Student: The target is a bacterial acylphosphatase: MAERRCWFVSGRVQGVWFRECTRREAERLGGLTGWVKNLPDGRVQVLAEGATDRLDALRLFLGEGPDLAAVERVMEASPPTTAGLEGFRVTG
The starting nanobody is: QVQLQESGGGLVQPGGSLRLSCAASGDVSSILALGWYRQSPGKQRELVATINARTGRKHVYSVKGRFTISRENAKNAWYLQMNSLKPEDTGVYYCHAEDRLAPDSWGQGTQVTVSS

Folding the sequences together gives this model.
Amino acid sequence: MAERRCWFVSGRVQGVWFRECTRREAERLGGLTGWVKNLPDGRVQVLAEGATDRLDALRLFLGEGPDLAAVERVMEASPPTTAGLEGFRVTG
Amino acid sequence: QVQLQESGGGLVQPGGSLRLSCAASGDVSSILALGWYRQSPGKQRELVATINARTGRKHVYSVKGRFTISRENAKNAWYLQMNSLKPEDTGVYYCHAEDRLAPDSWGQGTQVTVSS
């Protein structure tokens, strides 16, 4: 059963390949659609849709981040309403 | 949007050297990080080297000092100098730019083949 989740990732998470590494991890896990983008305030926002176990796995990755990142916090928030999610993409 | 174009790939013998170039056009002022990835046959793309666009801080991964990344700001270009090449370095090399608020930019890739 597909579920949609949204996360905000804080810390040193921009300029460290976080978005591309998130896209690659979503692709590796499989069965996930959504997007990842940088926010003007320095955070990264992730929207993902898929099975609960895949979303849980992606959430674990977000807490670790790529080697150059220093993740301080991952906060879950209400997902925005977005139709037509195709693949998992870096959108901004 | 930034457009990226790689050059400098080719066929080289083990122990040889190549210099890859990436030229950026378009709005380069929002780039946060510049880098090179490679993709060997049957493997995922891996980060090889990166340079922070504001500070110039560099990181090189997995190649034990054989590769060097550098940037030429006047030409909106950056380079990957590859020395002491080994057959395992064979793959497609992509330049990559992490943009502040736009999607990342990728080049089309340039083939590097190190033949014994």

Tutor: All the structures and outcomes here come from model predictions, not from experiments.

Student: Numbering each chain sequentially, what does the swap P103L in the nanobody's CDR3 do?

Tutor: The predicted effect is negative. Neither the starting design nor this variant has a reliable placement on the target, so there are no contacts to explain the difference. The starting design remains the running best.

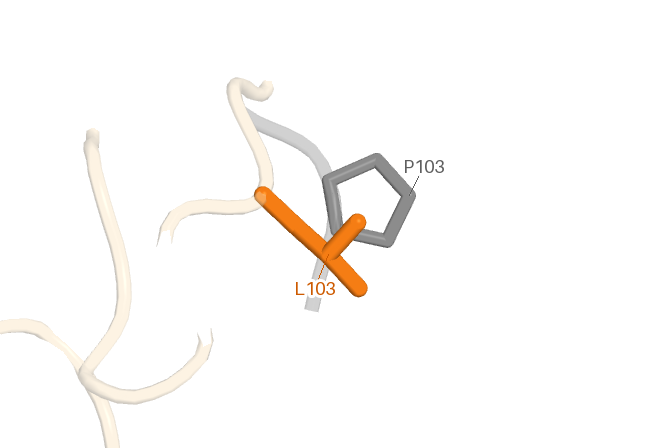
P103L, with the old binder laid onto the new pose and no target residue near enough to draw; close-ups show the old side chain in gray, the new one in orange and target residues in blue. In every panel, a dashed line is a polar contact in that particular model; a bond that most other predictions lack is treated as absent in the text.

Student: What about R100M, also in CDR3?

Tutor: It is expected to hurt. Methionine keeps a long, flexible side chain and drops the positive charge, but the binding arrangement stays uncertain, so I cannot point to a cause.

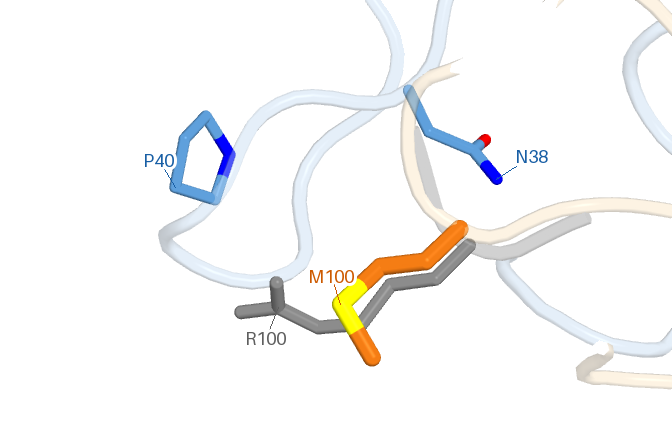
R100M, shown with target residues N38 and P40.

Student: And R100T at the same position?

Tutor: The calculation disfavors that too. A short, polar side chain leaves the complex as poorly defined as the greasy one does, and R100 stays.

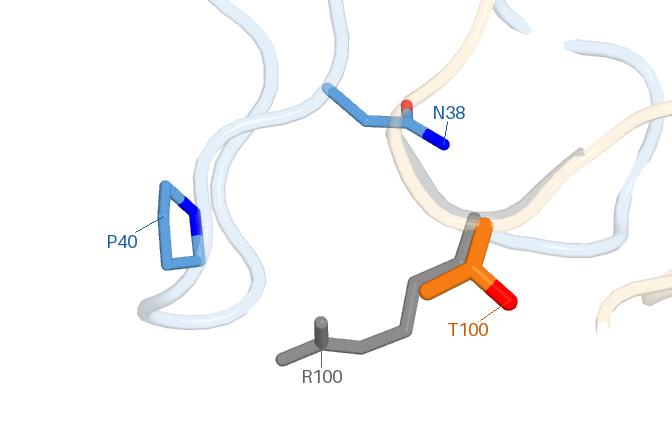
R100T, shown with target residues N38 and P40.

Student: How does G35L, at the end of CDR1, fare?

Tutor: This variant is expected to be a weaker binder than the running best. Leucine adds bulk where there is no side chain, but without a dependable pose, what it meets is unknown.

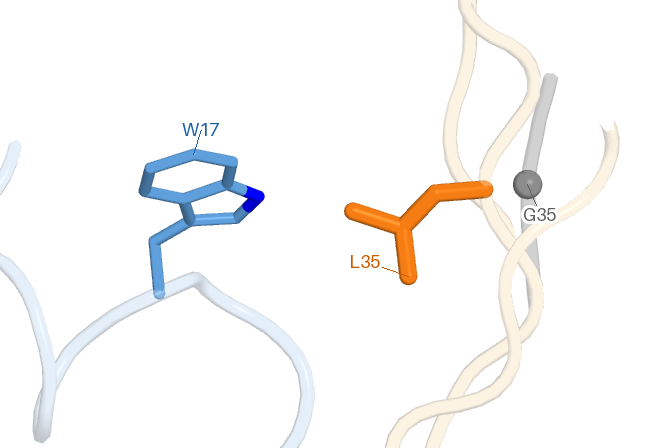
G35L near target W17, with the old binder laid onto the new pose.

Student: Suppose the swap is G35T.

Tutor: It is also predicted to be deleterious. Threonine is smaller and more polar than leucine, yet the nanobody still has no clear placement. Position 35 remains glycine.

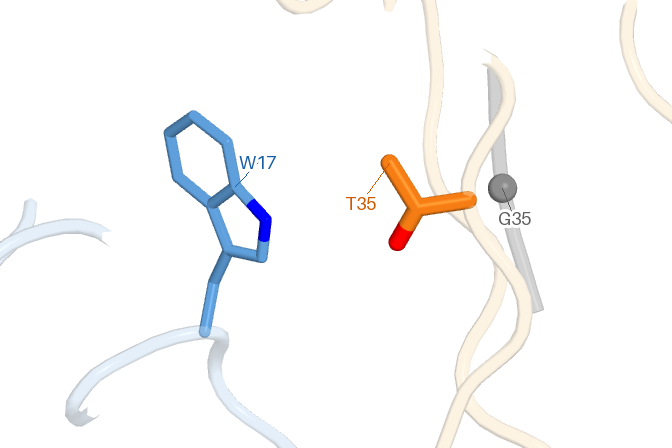
G35T, shown with target W17.

Student: What happens with T50G+D99L, in CDR2 and CDR3?

Tutor: The pair is expected to help, and it becomes the running best. There is now a credible pose, in which binder G50 just grazes target W17 and binder L99 makes no lasting contact. Removing the threonine side chain may make room for the large tryptophan ring, and losing the aspartate's charge may suit CDR3. Since the swaps come together, neither can take the credit alone.

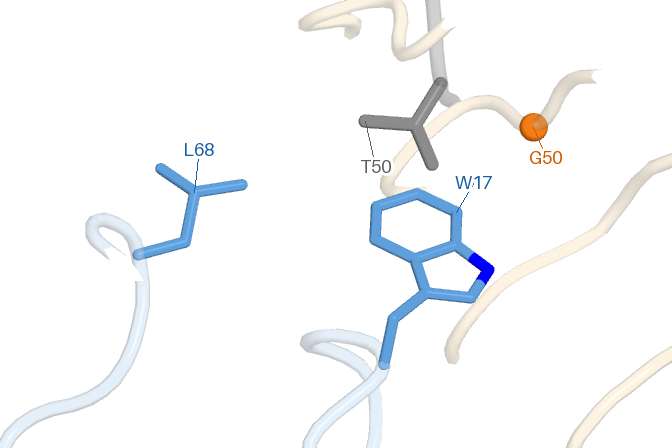
T50G, shown with target residues W17 and L68.

Student: What does A53V in CDR2 do on that background?

Tutor: Its predicted effect is positive, so it joins the running best. Neither alanine nor valine is in steady contact with the target. The gains lie elsewhere: binder R54 now rests against target R12, and binder E98 against target G15. The branched valine may adjust how the loops sit, though that is an inference.

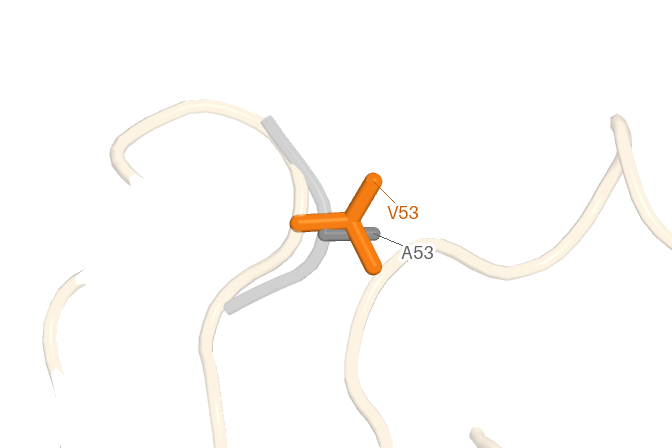
A53V, with no target residue near enough to draw.

Student: What about D104Y in CDR3?

Tutor: This design is expected to be a much weaker binder. Binder D104 forms a salt bridge with target R19. Tyrosine gives that up, hydrogen bonds to target E20, and lies against E20 and V90.

The pose also moves. Binder L47 loses its hold on target E20 and R24, while binder Y37, R45 and E98 find new contacts with target E20, R24 and W17, respectively. These apparently do not repay the losses, and D104 stays.

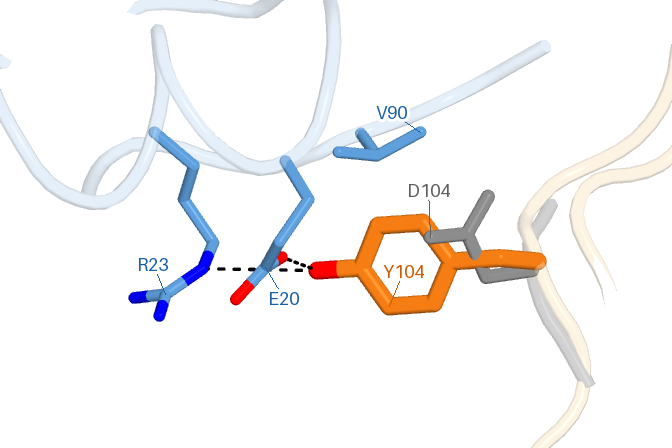
D104Y with target residues E20, R23 and V90, with the old binder laid onto the new pose.

Student: How does L32E+G50A, in CDR1 and CDR2, come out?

Tutor: The calculation strongly disfavors it, and the pose is no longer trustworthy. In the running best, binder L32 leans on target Q14 and G15, and binder G50 brushes target W17. Glutamate may put a charge where a nonpolar contact fits better, or alanine may crowd the tryptophan. This trial cannot separate the two.

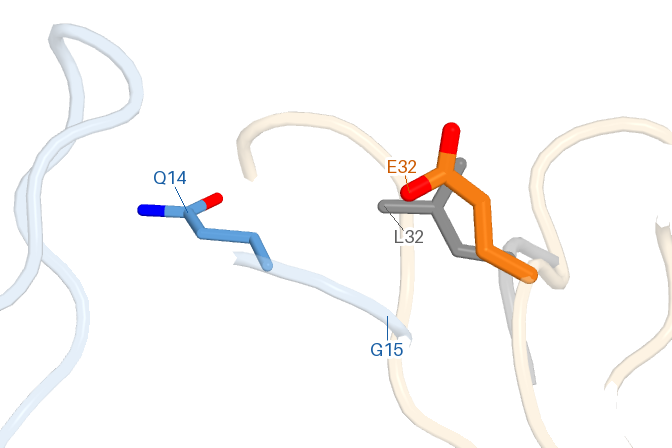
L32E, shown with target residues Q14 and G15.

Student: And L32Y by itself?

Tutor: It is expected to hurt. Tyrosine keeps leucine's packing on target Q14 and G15 and adds a hydrogen bond to Q14. However, binder N52 comes away from target W17, and the contacts of binder R54 with target R12 and binder E98 with target G15 disappear. The larger ring may hold the neighboring loops off the surface, so a local gain can carry a wider cost.

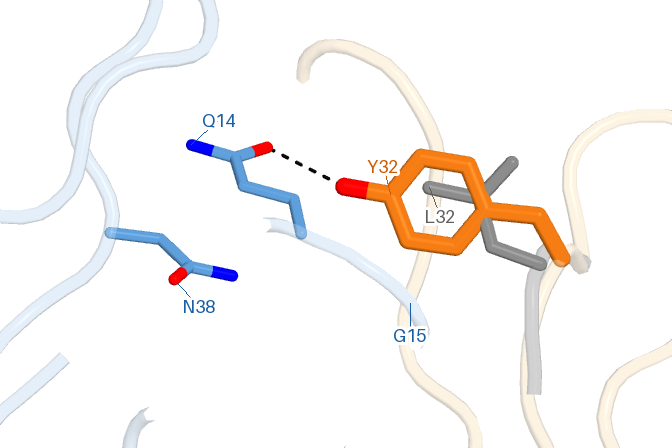
L32Y, shown with target residues Q14, G15 and N38.

Student: What does the charge reversal R54E in CDR2 do?

Tutor: The predicted effect is negative. Binder R54 sits against target R12 despite their like charges, but glutamate forms no salt bridge there, or any steady contact. Binder L32, L47 and N52 lose contacts with target G15, E20 and W17, respectively, while binder Y37, Q44 and E98 gain others. Arginine's long side chain may offer packing that matters more than the repulsion.

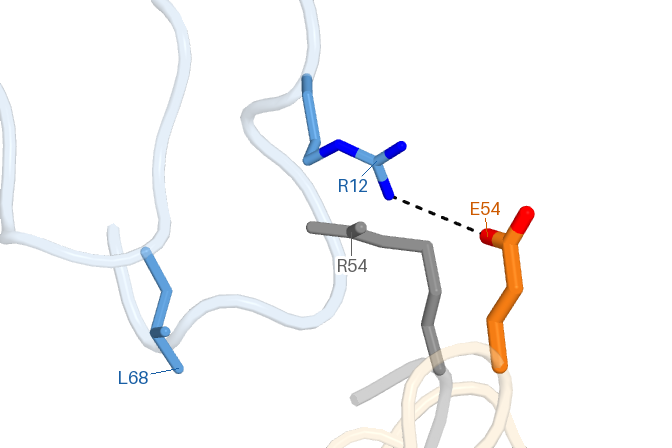
R54E, shown with target residues R12 and L68.

Student: What about H96V, at the base of CDR3?

Tutor: That swap is predicted to be beneficial and is carried into the running best. Histidine has no consistent contact with the target, whereas valine packs against target W17. The nanobody repositions: binder Y37 now meets target W17 and E20, binder Q44 hydrogen bonds to the backbone of target R24, and binder L47 releases E20 and R24. A compact, nonpolar side chain plausibly makes a better seat for the tryptophan ring.

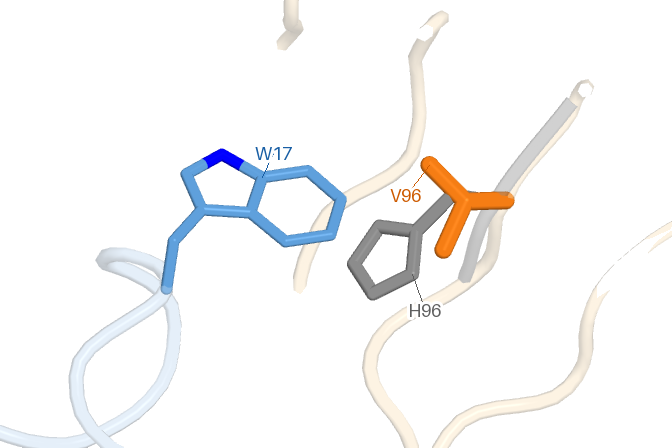
H96V near target W17, with the old binder laid onto the new pose.

Student: How does E98H in CDR3 fare?

Tutor: Its predicted effect is strongly negative. Binder E98 hydrogen bonds to the backbone of target G15, V16 and W17, and packs against G15 and W17. With histidine, no convincing pose remains. A carboxylate is well suited to accepting hydrogen bonds from a run of backbone NH groups, and a histidine ring probably cannot reproduce that arrangement.

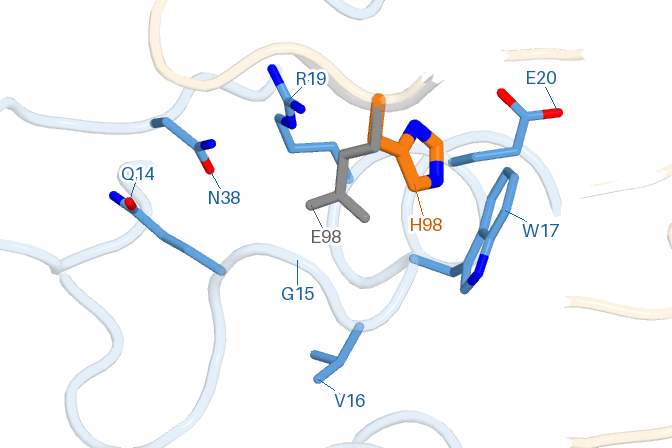
E98H, shown with target residues including G15, V16, W17 and R19.

Student: What happens with V96W?

Tutor: The variant is expected to be a weaker binder. Where valine sits firmly against target W17, the new tryptophan only skims target W17 and R19. The pose shifts, with binder Y37 leaving target W17 and E20, binder Q44 trading the backbone of target R24 for that of F88, and binder L47 returning to E20 and R24. Like histidine, this ring may be too bulky for a spot that valine fits.

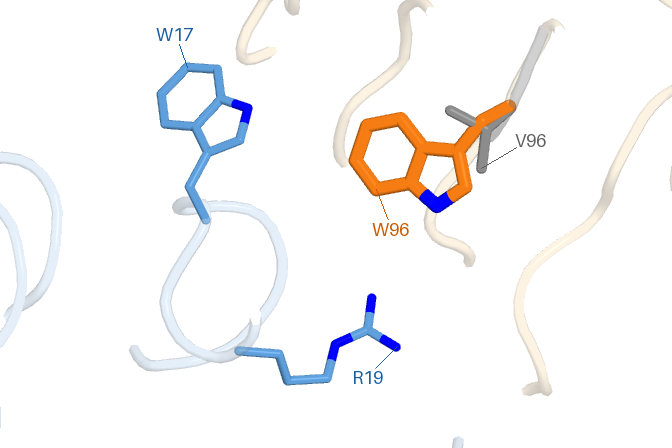
V96W with target residues W17 and R19, with the old binder laid onto the new pose.

Student: And D104Y again, now with V96 in place?

Tutor: This time the calculation favors it, and it enters the running best. Binder D104 has a salt bridge to target R19 but also lies near the like charge of target E20. Tyrosine removes that repulsion, packs against target W17, R19, E20 and V90, and hydrogen bonds to the backbone of E20. Meanwhile, binder E98 picks up a salt bridge with R19.

Only H96V separates this background from the earlier one. The pose that comes with valine seems to let tyrosine reach W17 and R19, so the same swap has the opposite predicted effect.

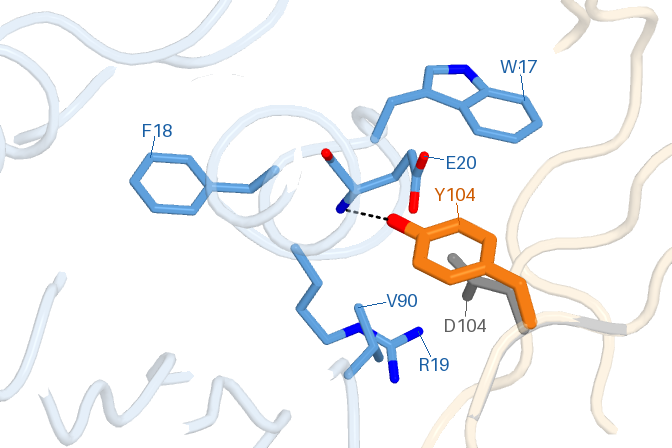
D104Y, shown with target residues W17, F18, R19, E20 and V90.

Student: What does E98P+Y104L do?

Tutor: It is predicted to be highly deleterious. Binder P98 still touches target W17, but the hydrogen bonds to the target's G15 to W17 backbone and the salt bridge with R19 are gone. Binder L104 keeps only the packing on target E20 and V90. Binder L32 and A33 also slip off target Q14 and G15, respectively. Both swaps remove interactions, so the blame cannot be divided.

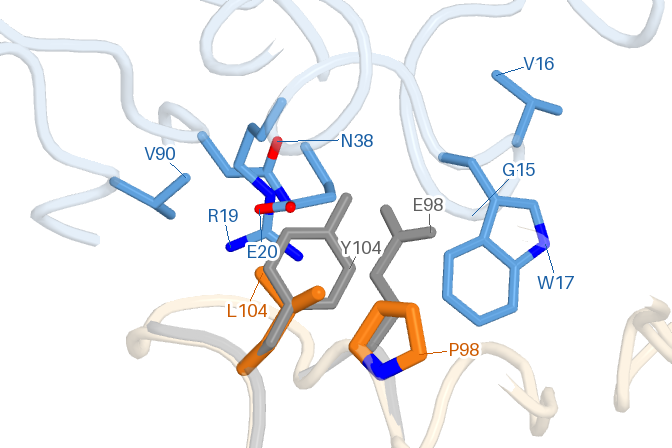
E98P+Y104L, shown with target residues including G15, W17, R19, E20 and V90.

Student: What about A102S in CDR3?

Tutor: It is predicted to be roughly neutral, and the running best keeps alanine. Either residue hydrogen bonds to target R19 through its own backbone, which probably explains why an added hydroxyl matters so little.

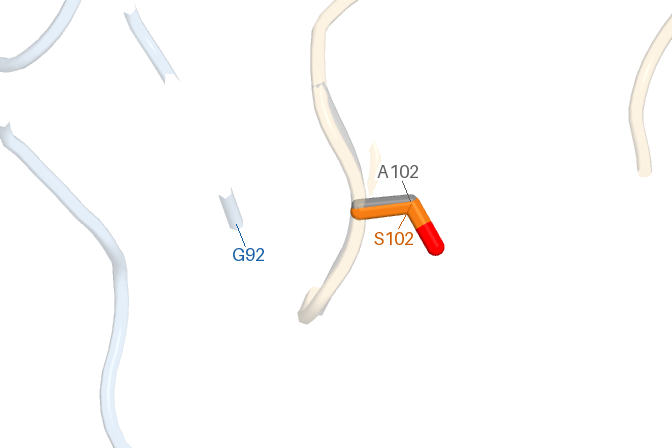
A102S, shown with target G92.

Student: How does G35Q fare?

Tutor: It is expected to hurt considerably. Binder G35 has only a glancing contact with target W17, and glutamine presses against the ring. But binder A33 loses W17, binder Y37 loses target E20, and binder Q44 loses target R24. A side chain here probably takes up room the interface needs, which would also fit the leucine and threonine results, uncertain as those poses are.

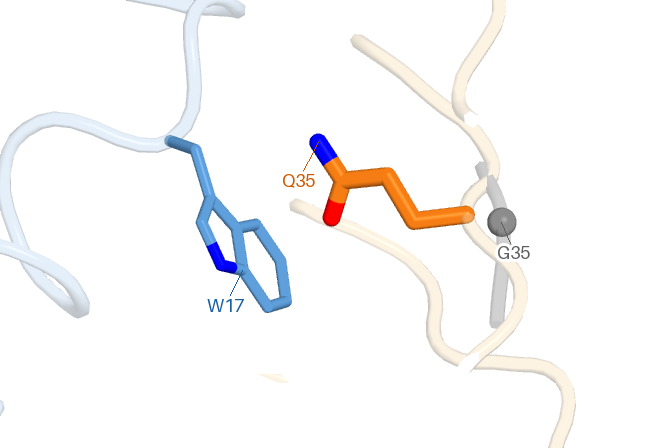
G35Q, shown with target W17.

Student: Which design is best overall?

Tutor: The one carrying T50G+A53V+H96V+D99L+D104Y. It is expected to be a much stronger binder than the start, and its interface is predicted with confidence.

Its sequence is: QVQLQESGGGLVQPGGSLRLSCAASGDVSSILALGWYRQSPGKQRELVAGINVRTGRKHVYSVKGRFTISRENAKNAWYLQMNSLKPEDTGVYYCVAELRLAPYSWGQGTQVTVSS

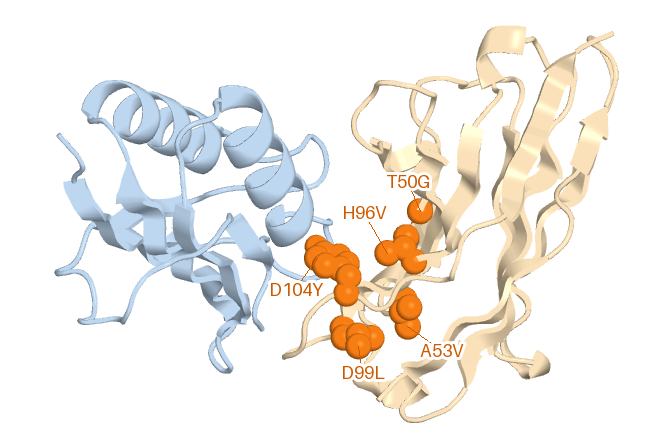
The whole final complex, with the target in pale blue, the binder in pale orange and the side chains that differ from the start as orange spheres.

Student: What does this target want from a binder?

Tutor: The predictions favor a snug seat for target W17, formed by binder A33, Y37, L47, V96, E98 and Y104. That calls for a compact, nonpolar residue at binder position 96 and glycine at 35. Glycine at 50 also fits, though it is never changed alone.

Next to W17, the preference is for binder E98, whose carboxylate engages the target's G15 to W17 backbone and R19. Binder L32 covers target Q14 and G15. An aromatic Y104 spans target W17, R19, E20 and V90, but is favored only once V96 is present. In CDR2, valine at 53 and arginine at 54 are preferred.

Around this core, binder R45 pairs with target E20, binder H59 and Y61 rest on target L68, and binder R100, L101 and P103 reach the target's N38 to P40 loop, V90 and T91. Most of these outer contacts go unprobed by the trials.

The calculations argue against replacing binder E98, adding a side chain at 35, or putting large rings at 32 or 96. They also warn against judging a swap by its own new contact, since that can come at the expense of the neighbors' fit.